Antibody substitutions against Arabidopsis At4g17700

Target, the uncharacterized Arabidopsis thaliana protein At4g17700: MEEYEFLVRVREAGGFDIEHLMDTKPSSCVIGCREFDNNDDYNAHIVLFARMGIHKYNMIQGTNLQLSCVEKYNYRSPRVYSAFYITLIAKDPDACNSLVTFQTRVVEEGFNMTKLSCNIARPKPGPQENAALPRHSVDLEPVDVFYKGSLPEWPPEDAFNDNI

Starting antibody Fv, with heavy (H:) and light (L:) chains each numbered sequentially: VH: EVQLVESGGGVVQPGRSLRLSCSASGFTFSDYAMSWVRQAPGKGLEWVAYISYDGSKTYYPDSVKGRFTISRDNSKNTLFLQMDSLRPEDTGVYFCAREWDYEYMDVWGQGTPVTVSS VL: DIQMTQSPSSLSASVGDRVTITCRASQDISNYLTWYQQTPGKAPKLLIYDASNLQTGVPSRFSGSGSGTDYTFTISSLQPEDIATYYCQQYYNLPYTFGQGTKLQIT

Predicted structure:
């Protein structure tokens, strides 16, 4: 399977739920799927991006969703940018602290977060079945400071955009 | 400042060949995919070639496949388009564009005119 | 191939007007869409990528919206320098394809 053909299949699946495609991934294709681990060196990076997506959604929709935990993320990191498809659990204080599975796509261009953009920020489409915190998740404290460290040396892997 | 400058356009007869060049500066050329896009006089835009950052993958639309060859020399920061078996419908301005690896084209050159006529 | 249909093909408006251009794809392109501005005799300039994201240095009067097959480009308050032809382009799949363009003129 050609790399571009695989990328189209990822796009057809929406980019967030692609684990079922990974067995067919060409070796040249740089896409990774990660379960979120609170001890990961990339923890602050992904949490910042998750908060950015929720903040954008809240500003546009007039809501007050709060990040409870990050569930998983997919990334694609071609040479000059990284795209992150983050699945997270948000809490809605205005709906009796109900849990909502939420999706956000954040793109990082250049070094040291020189340019960040969020182009998907939404509750996961379809029924919100069994939204729940992961077993080892913790409530995240507010982040008041941008991450200013060097970018981690990640394997450059990615999952693709499904904007709305 | 990021710049792309095309050259090598001109007037040629049908069936002849032409080689376009695009000189890149102000960025790390070997990190980016590149495309060629053409525009016929008074018409819209048509994508005609893609090349990956290392040159290992190339794609073309059916209208030019087998006649056009995209290539790059990363040591010289130069992109090329070899156009063989030219037809009058290949007439237009040819732009090179920097691309985000199967994503969008963010920087375009000024274009070089190509006229194919008897 | 994914066909992109732009409307209107030409448009005249006054300075300060709100201008809207639409782009329809022949299939769902999941916001893999750019808007370009091309002034006469010049190269296209990227204005919007991912359907709604404003490129760095582009004035905030430009915006994009839409999803699926239907996309909209808006100039909130038309300026004299906005005289150009505007193109949408999908990059969901190869071949990349462009709308036919919308020529914008000021009355």
């Amino acid at each position: 399977m050609e790399e571009y053909e695989f990328l189209v299949r990822v796009r057809e699946a929406g980019g967030f739920d692609i684990e079922h495609l990974m067995d067919t991934k060409p070796s040249s294709c740089v896409i990774g799927c990660r379960e979120f681990d609170n001890n990961d060196d990339y923890n602050a990076h992904i949490v910042l991006f998750a908060r950015m997506g929720i903040h954008k959604y809240n500003m546009i929709q007039g809501t007050n969703l709060q990040l409870s935990c990050v569930e998983k993320y997919n990334y694609r990191s071609p040479r000059v940018y990284s795209a992150f498809y983050i699945t997270l659990i948000a809490k809605d204080p205005d709906a009796c602290n109900s849990l909502v599975t939420f999706q956000t796509r954040v793109v990082e261009e250049g070094f040291n977060m020189t340019k960040l953009s969020c182009n998907i920020a939404r509750p996961k489409p379809g029924p919100q079945e069994n939204a729940a915190l992961p077993r080892h998740s913790v409530d995240l404290e507010p982040v008041d400071v941008f991450y200013k460290g060097s970018l981690p040396e990640w394997p450059p892997e990615d999952a693709f955009n499904d904007n709305i | 400042e990021v710049q792309l400058v095309e050259s090598g356009g001109g007037v040629v007869q049908p069936g002849r060949s032409l080689r376009l060049s695009c000189s890149a500066s102000g960025f790390t050329f070997s990190d980016y995919a590149m495309s060629w896009v053409r525009q016929a006089p008074g018409k819209g835009l048509e994508w005609v070639a893609y090349i990956s950052y290392d040159g290992s993958k190339t794609y073309y639309p059916d209208s030019v496949k087998g006649r056009f060859t995209i290539s790059r020399d990363n040591s010289k920061n130069t992109l090329f388009l070899q156009m063989d078996s030219l037809r009058p419908e290949d007439t237009g301005v040819y732009f090179c564009a920097r691309e985000w690896d199967y994503e969008y084209m963010d920087v375009w050159g000024q274009g070089t005119p190509v006229t194919v006529s008897s | 191939d994914i066909q992109m249909t732009q409307s209107p093909s030409s448009l005249s408006a006054s300075v300060g007007d709100r201008v809207t251009i639409t782009c329809r794809a022949s299939q769902d392109i999941s916001n893999y869409l750019t808007w370009y501005q091309q002034t006469p005799g010049k190269a296209p300039k990227l204005l919007i990528y991912d359907a709604s994201n404003l490129q760095t240095g582009v004035p905030s009067r430009f915006s994009g919206s839409g999803s699926g097959t239907d996309y909209t480009f808006t100039i909130s308050s038309l300026q004299p320098e906005d005289i150009a032809t505007y193109y949408c382009q999908q990059y969901y799949n190869l071949p990349y394809t462009f709308g036919q363009g919308t020529k914008l003129q000021i009355t």

All structures and binding effects here are computed predictions that only experiments could confirm.

(1) Q: What does H:p.Tyr53Trp + L:p.Tyr32His + L:p.Asp50His + L:p.Gln55Gly do? A: It is predicted to weaken binding, so the starting design stays. Beforehand, H:Tyr53 rests against target Arg79, L:Tyr32 rests against target Arg11, and L:Asp50 forms a salt bridge with target Arg105. Losing that charge pair may matter, but the new complex is too uncertain to interpret.

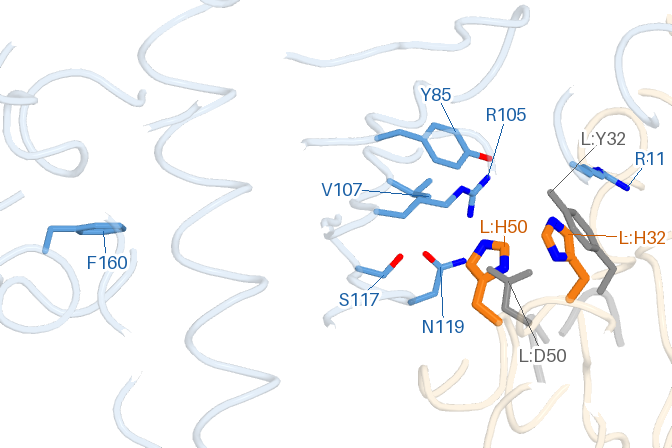
L:p.Asp50His + L:p.Tyr32His with target Arg11, Arg105 and Asn119; old side chains are gray, new ones orange and target residues blue. In every panel, a dashed line is a polar contact in that particular model; the description keeps to bonds found in a majority of the models.

(2) Q: How does H:p.Trp100Tyr + H:p.Glu103Asp + L:p.Ser30Met + L:p.Tyr32Thr + L:p.Leu94Trp fare? A: Binding is predicted to weaken greatly, and the design is dropped. The substitutions alter H:Trp100 against target Val80, Tyr81 and Glu109, H:Glu103 and L:Tyr32 at target Arg11, and L:Leu94 against target Tyr4. No reliable structure emerges, and no single substitution can be blamed.

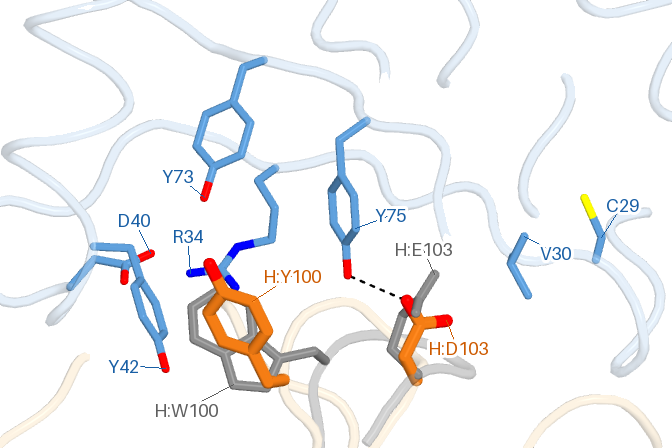
H:p.Glu103Asp + H:p.Trp100Tyr, overlaid in the new pose, with target Val30, Arg34 and Tyr75.

(3) Q: What follows from H:p.Lys57Asn + H:p.Met105Phe + H:p.Val107Tyr + L:p.Asp28Ser + L:p.Asn31Tyr? A: This set is predicted to strengthen binding slightly and becomes the best design so far. L:Tyr31 lies against target Arg135, whereas asparagine had no lasting contact, and H:Lys57's salt bridge to target Glu2 disappears. The other three positions make no consistent contact. Because the antibody also shifts, the new ring is only one possible cause.

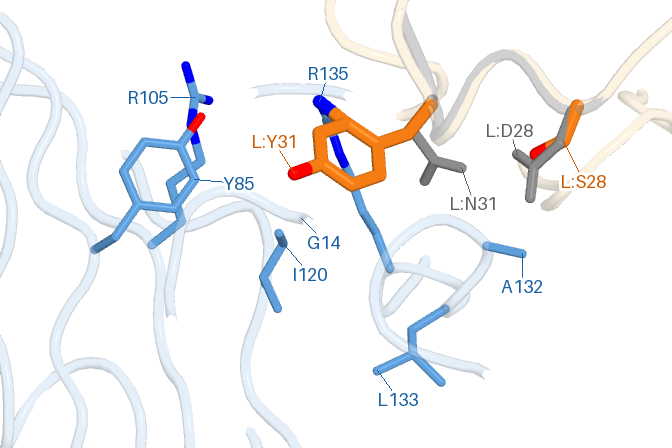
L:p.Asn31Tyr + L:p.Asp28Ser, overlaid in the new pose, with target Ala132, Leu133 and Arg135.

(4) Q: What is the effect of H:p.Tyr59Arg + L:p.Ser28Asp + L:p.Tyr31Asn? A: It is predicted to weaken binding greatly and is discarded. It replaces H:Tyr59, which hydrogen-bonds to target Glu2 and leans on Tyr4, and L:Tyr31, which contacts target Arg135. Losing both rings could be costly, though the new contacts cannot be modelled reliably.

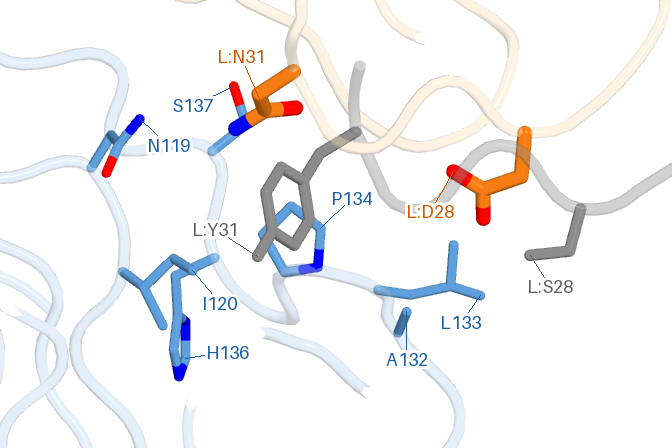
L:p.Tyr31Asn + L:p.Ser28Asp with target Leu133, Pro134 and His136.

(5) Q: How does L:p.Ser28Asp + L:p.Tyr31Asn + L:p.Leu94Trp compare? A: Binding is predicted to weaken, so design 3 remains the best design so far. The ring beside target Arg135 goes again, and tryptophan may be too bulky where L:Leu94 meets target Tyr4. The uncertain pose leaves both explanations open.

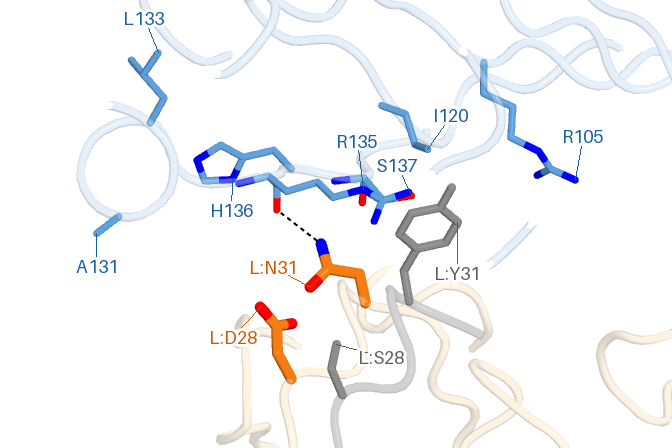
L:p.Tyr31Asn + L:p.Ser28Asp with target Ala131, Leu133 and Arg135.

(6) Q: What does L:p.Ser28Gly + L:p.Ser30Tyr + L:p.Tyr31Asp do? A: It is predicted to strengthen binding slightly, and all three substitutions carry forward. L:Ser30's hydrogen bond to the target Ala131 backbone gives way to a tyrosine that only grazes target Arg11. L:Asp31 loses the packing against target Arg135, and L:Gly28 has no stable partner. These contacts do not explain the gain.

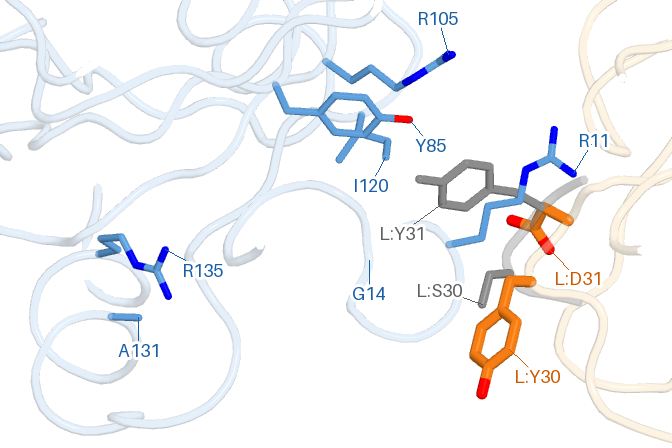
L:p.Tyr31Asp + L:p.Ser30Tyr with target Arg11, Ala131 and Arg135.

(7) Q: What follows from L:p.Tyr91Trp? A: Predicted binding is about the same, so design 6 stays. The backbone of this position still hydrogen-bonds to target Arg11, and the larger ring now packs against that arginine. However, H:Glu103 loses its salt bridge to the same residue, which may cancel the benefit.

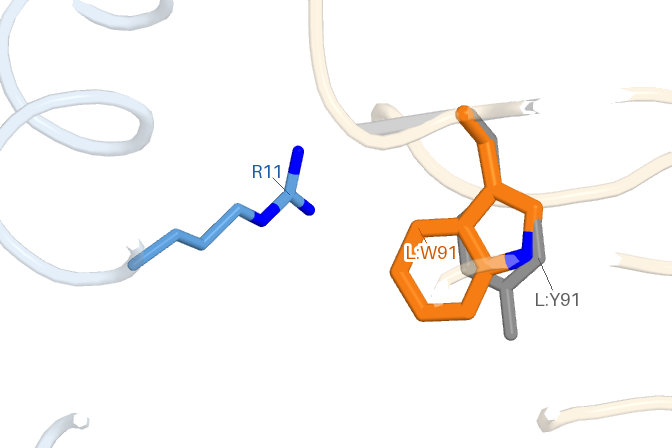
L:p.Tyr91Trp, overlaid in the new pose, with target Arg11.

(8) Q: How does H:p.Asn57Arg + H:p.Tyr104Trp fare? A: It is predicted to leave binding essentially unchanged and is not kept. H:Arg57 turns a hydrogen bond with target Glu3 into a salt bridge, while neither ring at H:104 engages the target consistently. The light chain adds contacts with target Glu12, Glu109 and Leu140, so contacts alone do not account for the tie.

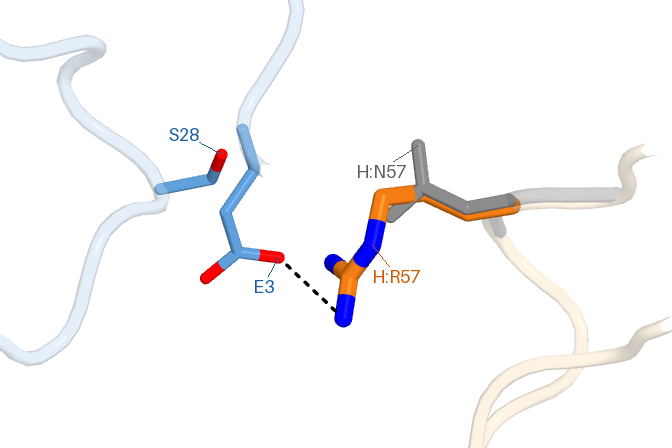
H:p.Asn57Arg, overlaid in the new pose, with target Glu3 and Ser28.

(9) Q: What is the effect of H:p.Ser52Lys + H:p.Asp54Glu? A: The pair is predicted to strengthen binding and becomes the best design so far. Neither old residue has a lasting contact. H:Lys52 now forms a salt bridge with target Glu3 as H:Asn57 loses its hydrogen bond there, and H:Glu54 merely brushes target Arg79. H:Trp100 also regains contact with target Val80. Lysine's reach and charge plausibly help, although it is not tested alone.

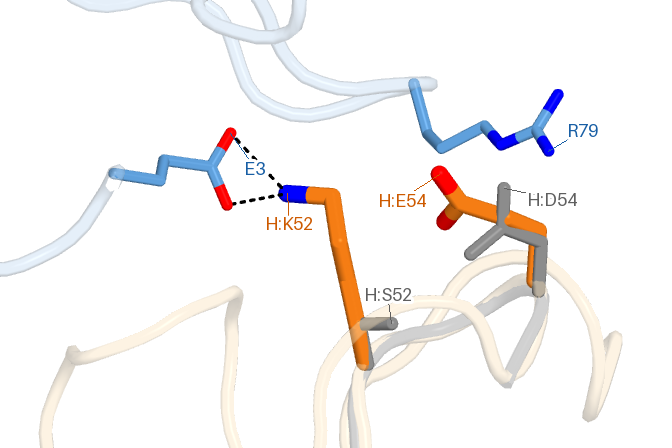
H:p.Ser52Lys + H:p.Asp54Glu, overlaid in the new pose, with target Glu3 and Arg79.

(10) Q: How does H:p.Trp100Val + H:p.Asp101Tyr compare? A: Little change in binding is predicted, and design 9 stays. H:Val100 still meets target Val80 and Tyr81 but trades Glu109 for Pro78. H:Tyr101 removes a negative charge near target Glu3, hydrogen-bonds to that residue and spreads onto target Leu7 and Val30. The antibody shifts, and salt bridges from H:Asp101 to target Arg76 and H:Glu103 to target Arg11 vanish, perhaps offsetting the added packing.

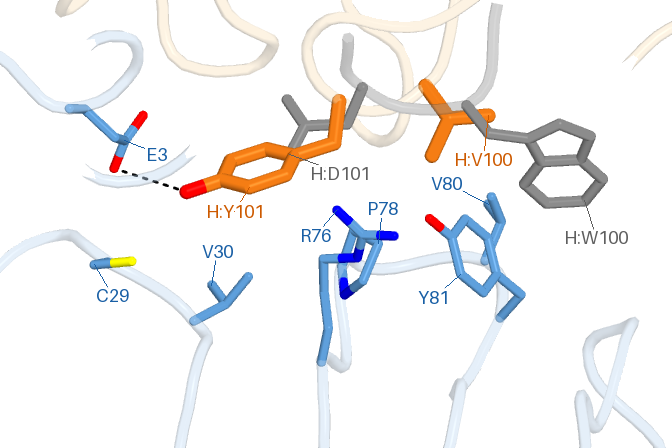
H:p.Asp101Tyr + H:p.Trp100Val with target Glu3, Arg76, Pro78 and Tyr81.

(11) Q: What does L:p.Tyr30Arg do? A: Predicted binding holds roughly level, so tyrosine stays. Ring contacts with target Glu12 and Ala132 give way to hydrogen bonds with the target backbone at Arg11, Glu12, Asn130 and Arg135. Other contacts come and go, with H:Glu103 losing a salt bridge to target Arg76, which suggests an even exchange.

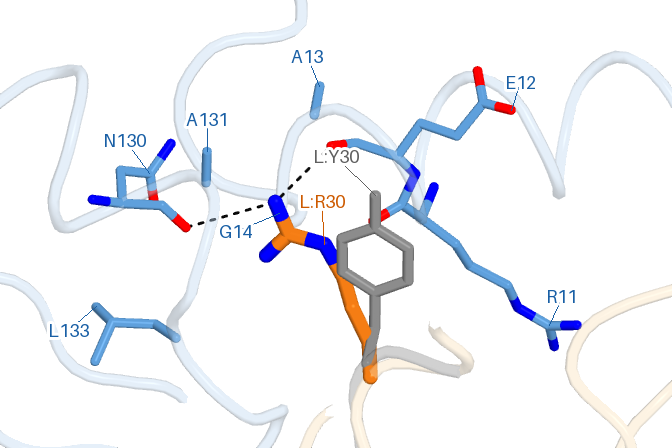
L:p.Tyr30Arg with target Arg11, Glu12 and Asn130.

(12) Q: What follows from H:p.Trp100Arg + L:p.Asn53Tyr? A: Binding is predicted to strengthen, and both substitutions are kept. H:Arg100 preserves packing against target Val80 and Tyr81 and forms a salt bridge with Glu109, which tryptophan only lay against. A long side chain with a positive tip seems suited to this mixed patch. L:Tyr53 settles against target Asn119, which asparagine scarcely reached, so either substitution could contribute.

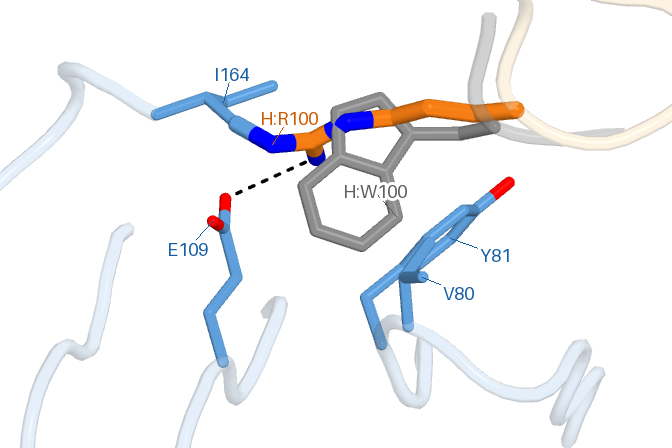
H:p.Trp100Arg with target Val80, Tyr81 and Glu109.

(13) Q: How does L:p.Asp31Gln fare? A: It is predicted to make little difference to binding and is not adopted. Both residues sit against target Pro134 and Arg135 and hydrogen-bond to the latter's backbone, suggesting that the negative charge is dispensable. Meanwhile, L:Tyr53 exchanges target Asn119 for His136.

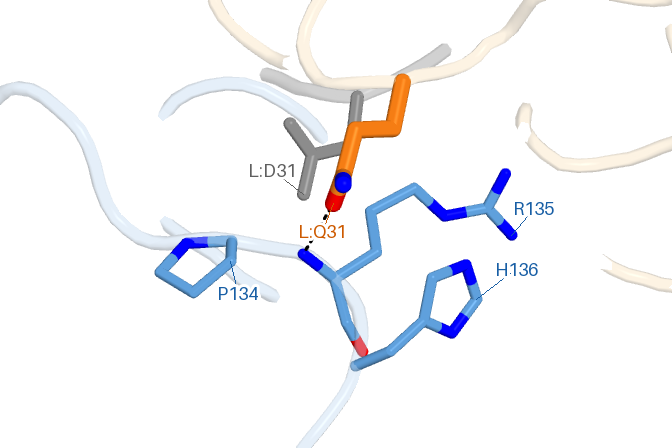
L:p.Asp31Gln with target Pro134, Arg135 and His136.

(14) Q: What is the effect of L:p.Tyr53Gln + L:p.Tyr92Arg? A: This design is predicted to weaken binding greatly and is dropped. L:Gln53 contacts target His136 instead of Asn119. L:Arg92 keeps target Val8 and gains a salt bridge with Glu12, but loses both packing and a backbone hydrogen bond to target Arg11. H:Lys52 and H:Tyr59 also lose contacts. The new charge pair apparently cannot compensate, though neither substitution is isolated.

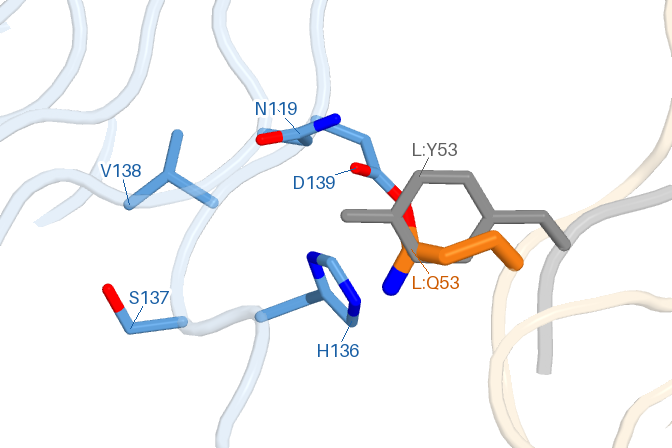
L:p.Tyr53Gln with target Asn119 and His136.

Design 12 is best overall, with predicted binding far stronger than at the start: VH: EVQLVESGGGVVQPGRSLRLSCSASGFTFSDYAMSWVRQAPGKGLEWVAYIKYEGSNTYYPDSVKGRFTISRDNSKNTLFLQMDSLRPEDTGVYFCARERDYEYFDYWGQGTPVTVSS VL: DIQMTQSPSSLSASVGDRVTITCRASQGIYDYLTWYQQTPGKAPKLLIYDASYLQTGVPSRFSGSGSGTDYTFTISSLQPEDIATYYCQQYYNLPYTFGQGTKLQIT

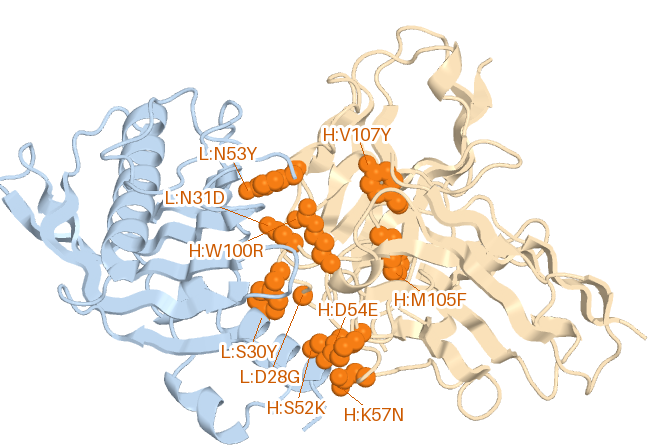
The final complex, with the target pale blue, the antibody pale orange and side chains that differ from the start as orange spheres.

The predictions favor aromatic and nonpolar side chains along the target's helical face from Glu3 to Glu12. H:Tyr59, H:Tyr102 and L:Leu94 cover target Tyr4, while L:Tyr32 and L:Tyr92 flank target Arg11, which also bonds to the backbones of H:Tyr102, L:Tyr91 and L:Tyr92. H:Asp31, H:Tyr32 and H:Tyr53 cover target Arg79 and Val80, and L:Tyr53 meets target Asn119.

They also favor complementary charges: H:Lys52 for target Glu3, H:Arg100 for target Glu109, H:Asp101 and H:Glu103 for target Arg76, and L:Asp50 for target Arg135. Positions L:30 and L:31 tolerate alternatives, and H:101 accepts tyrosine alongside H:Val100. The predictions disfavor combinations that replace L:Tyr32, H:Tyr59 or L:Tyr92 or enlarge L:Leu94, and an extra salt bridge does not by itself ensure stronger predicted binding.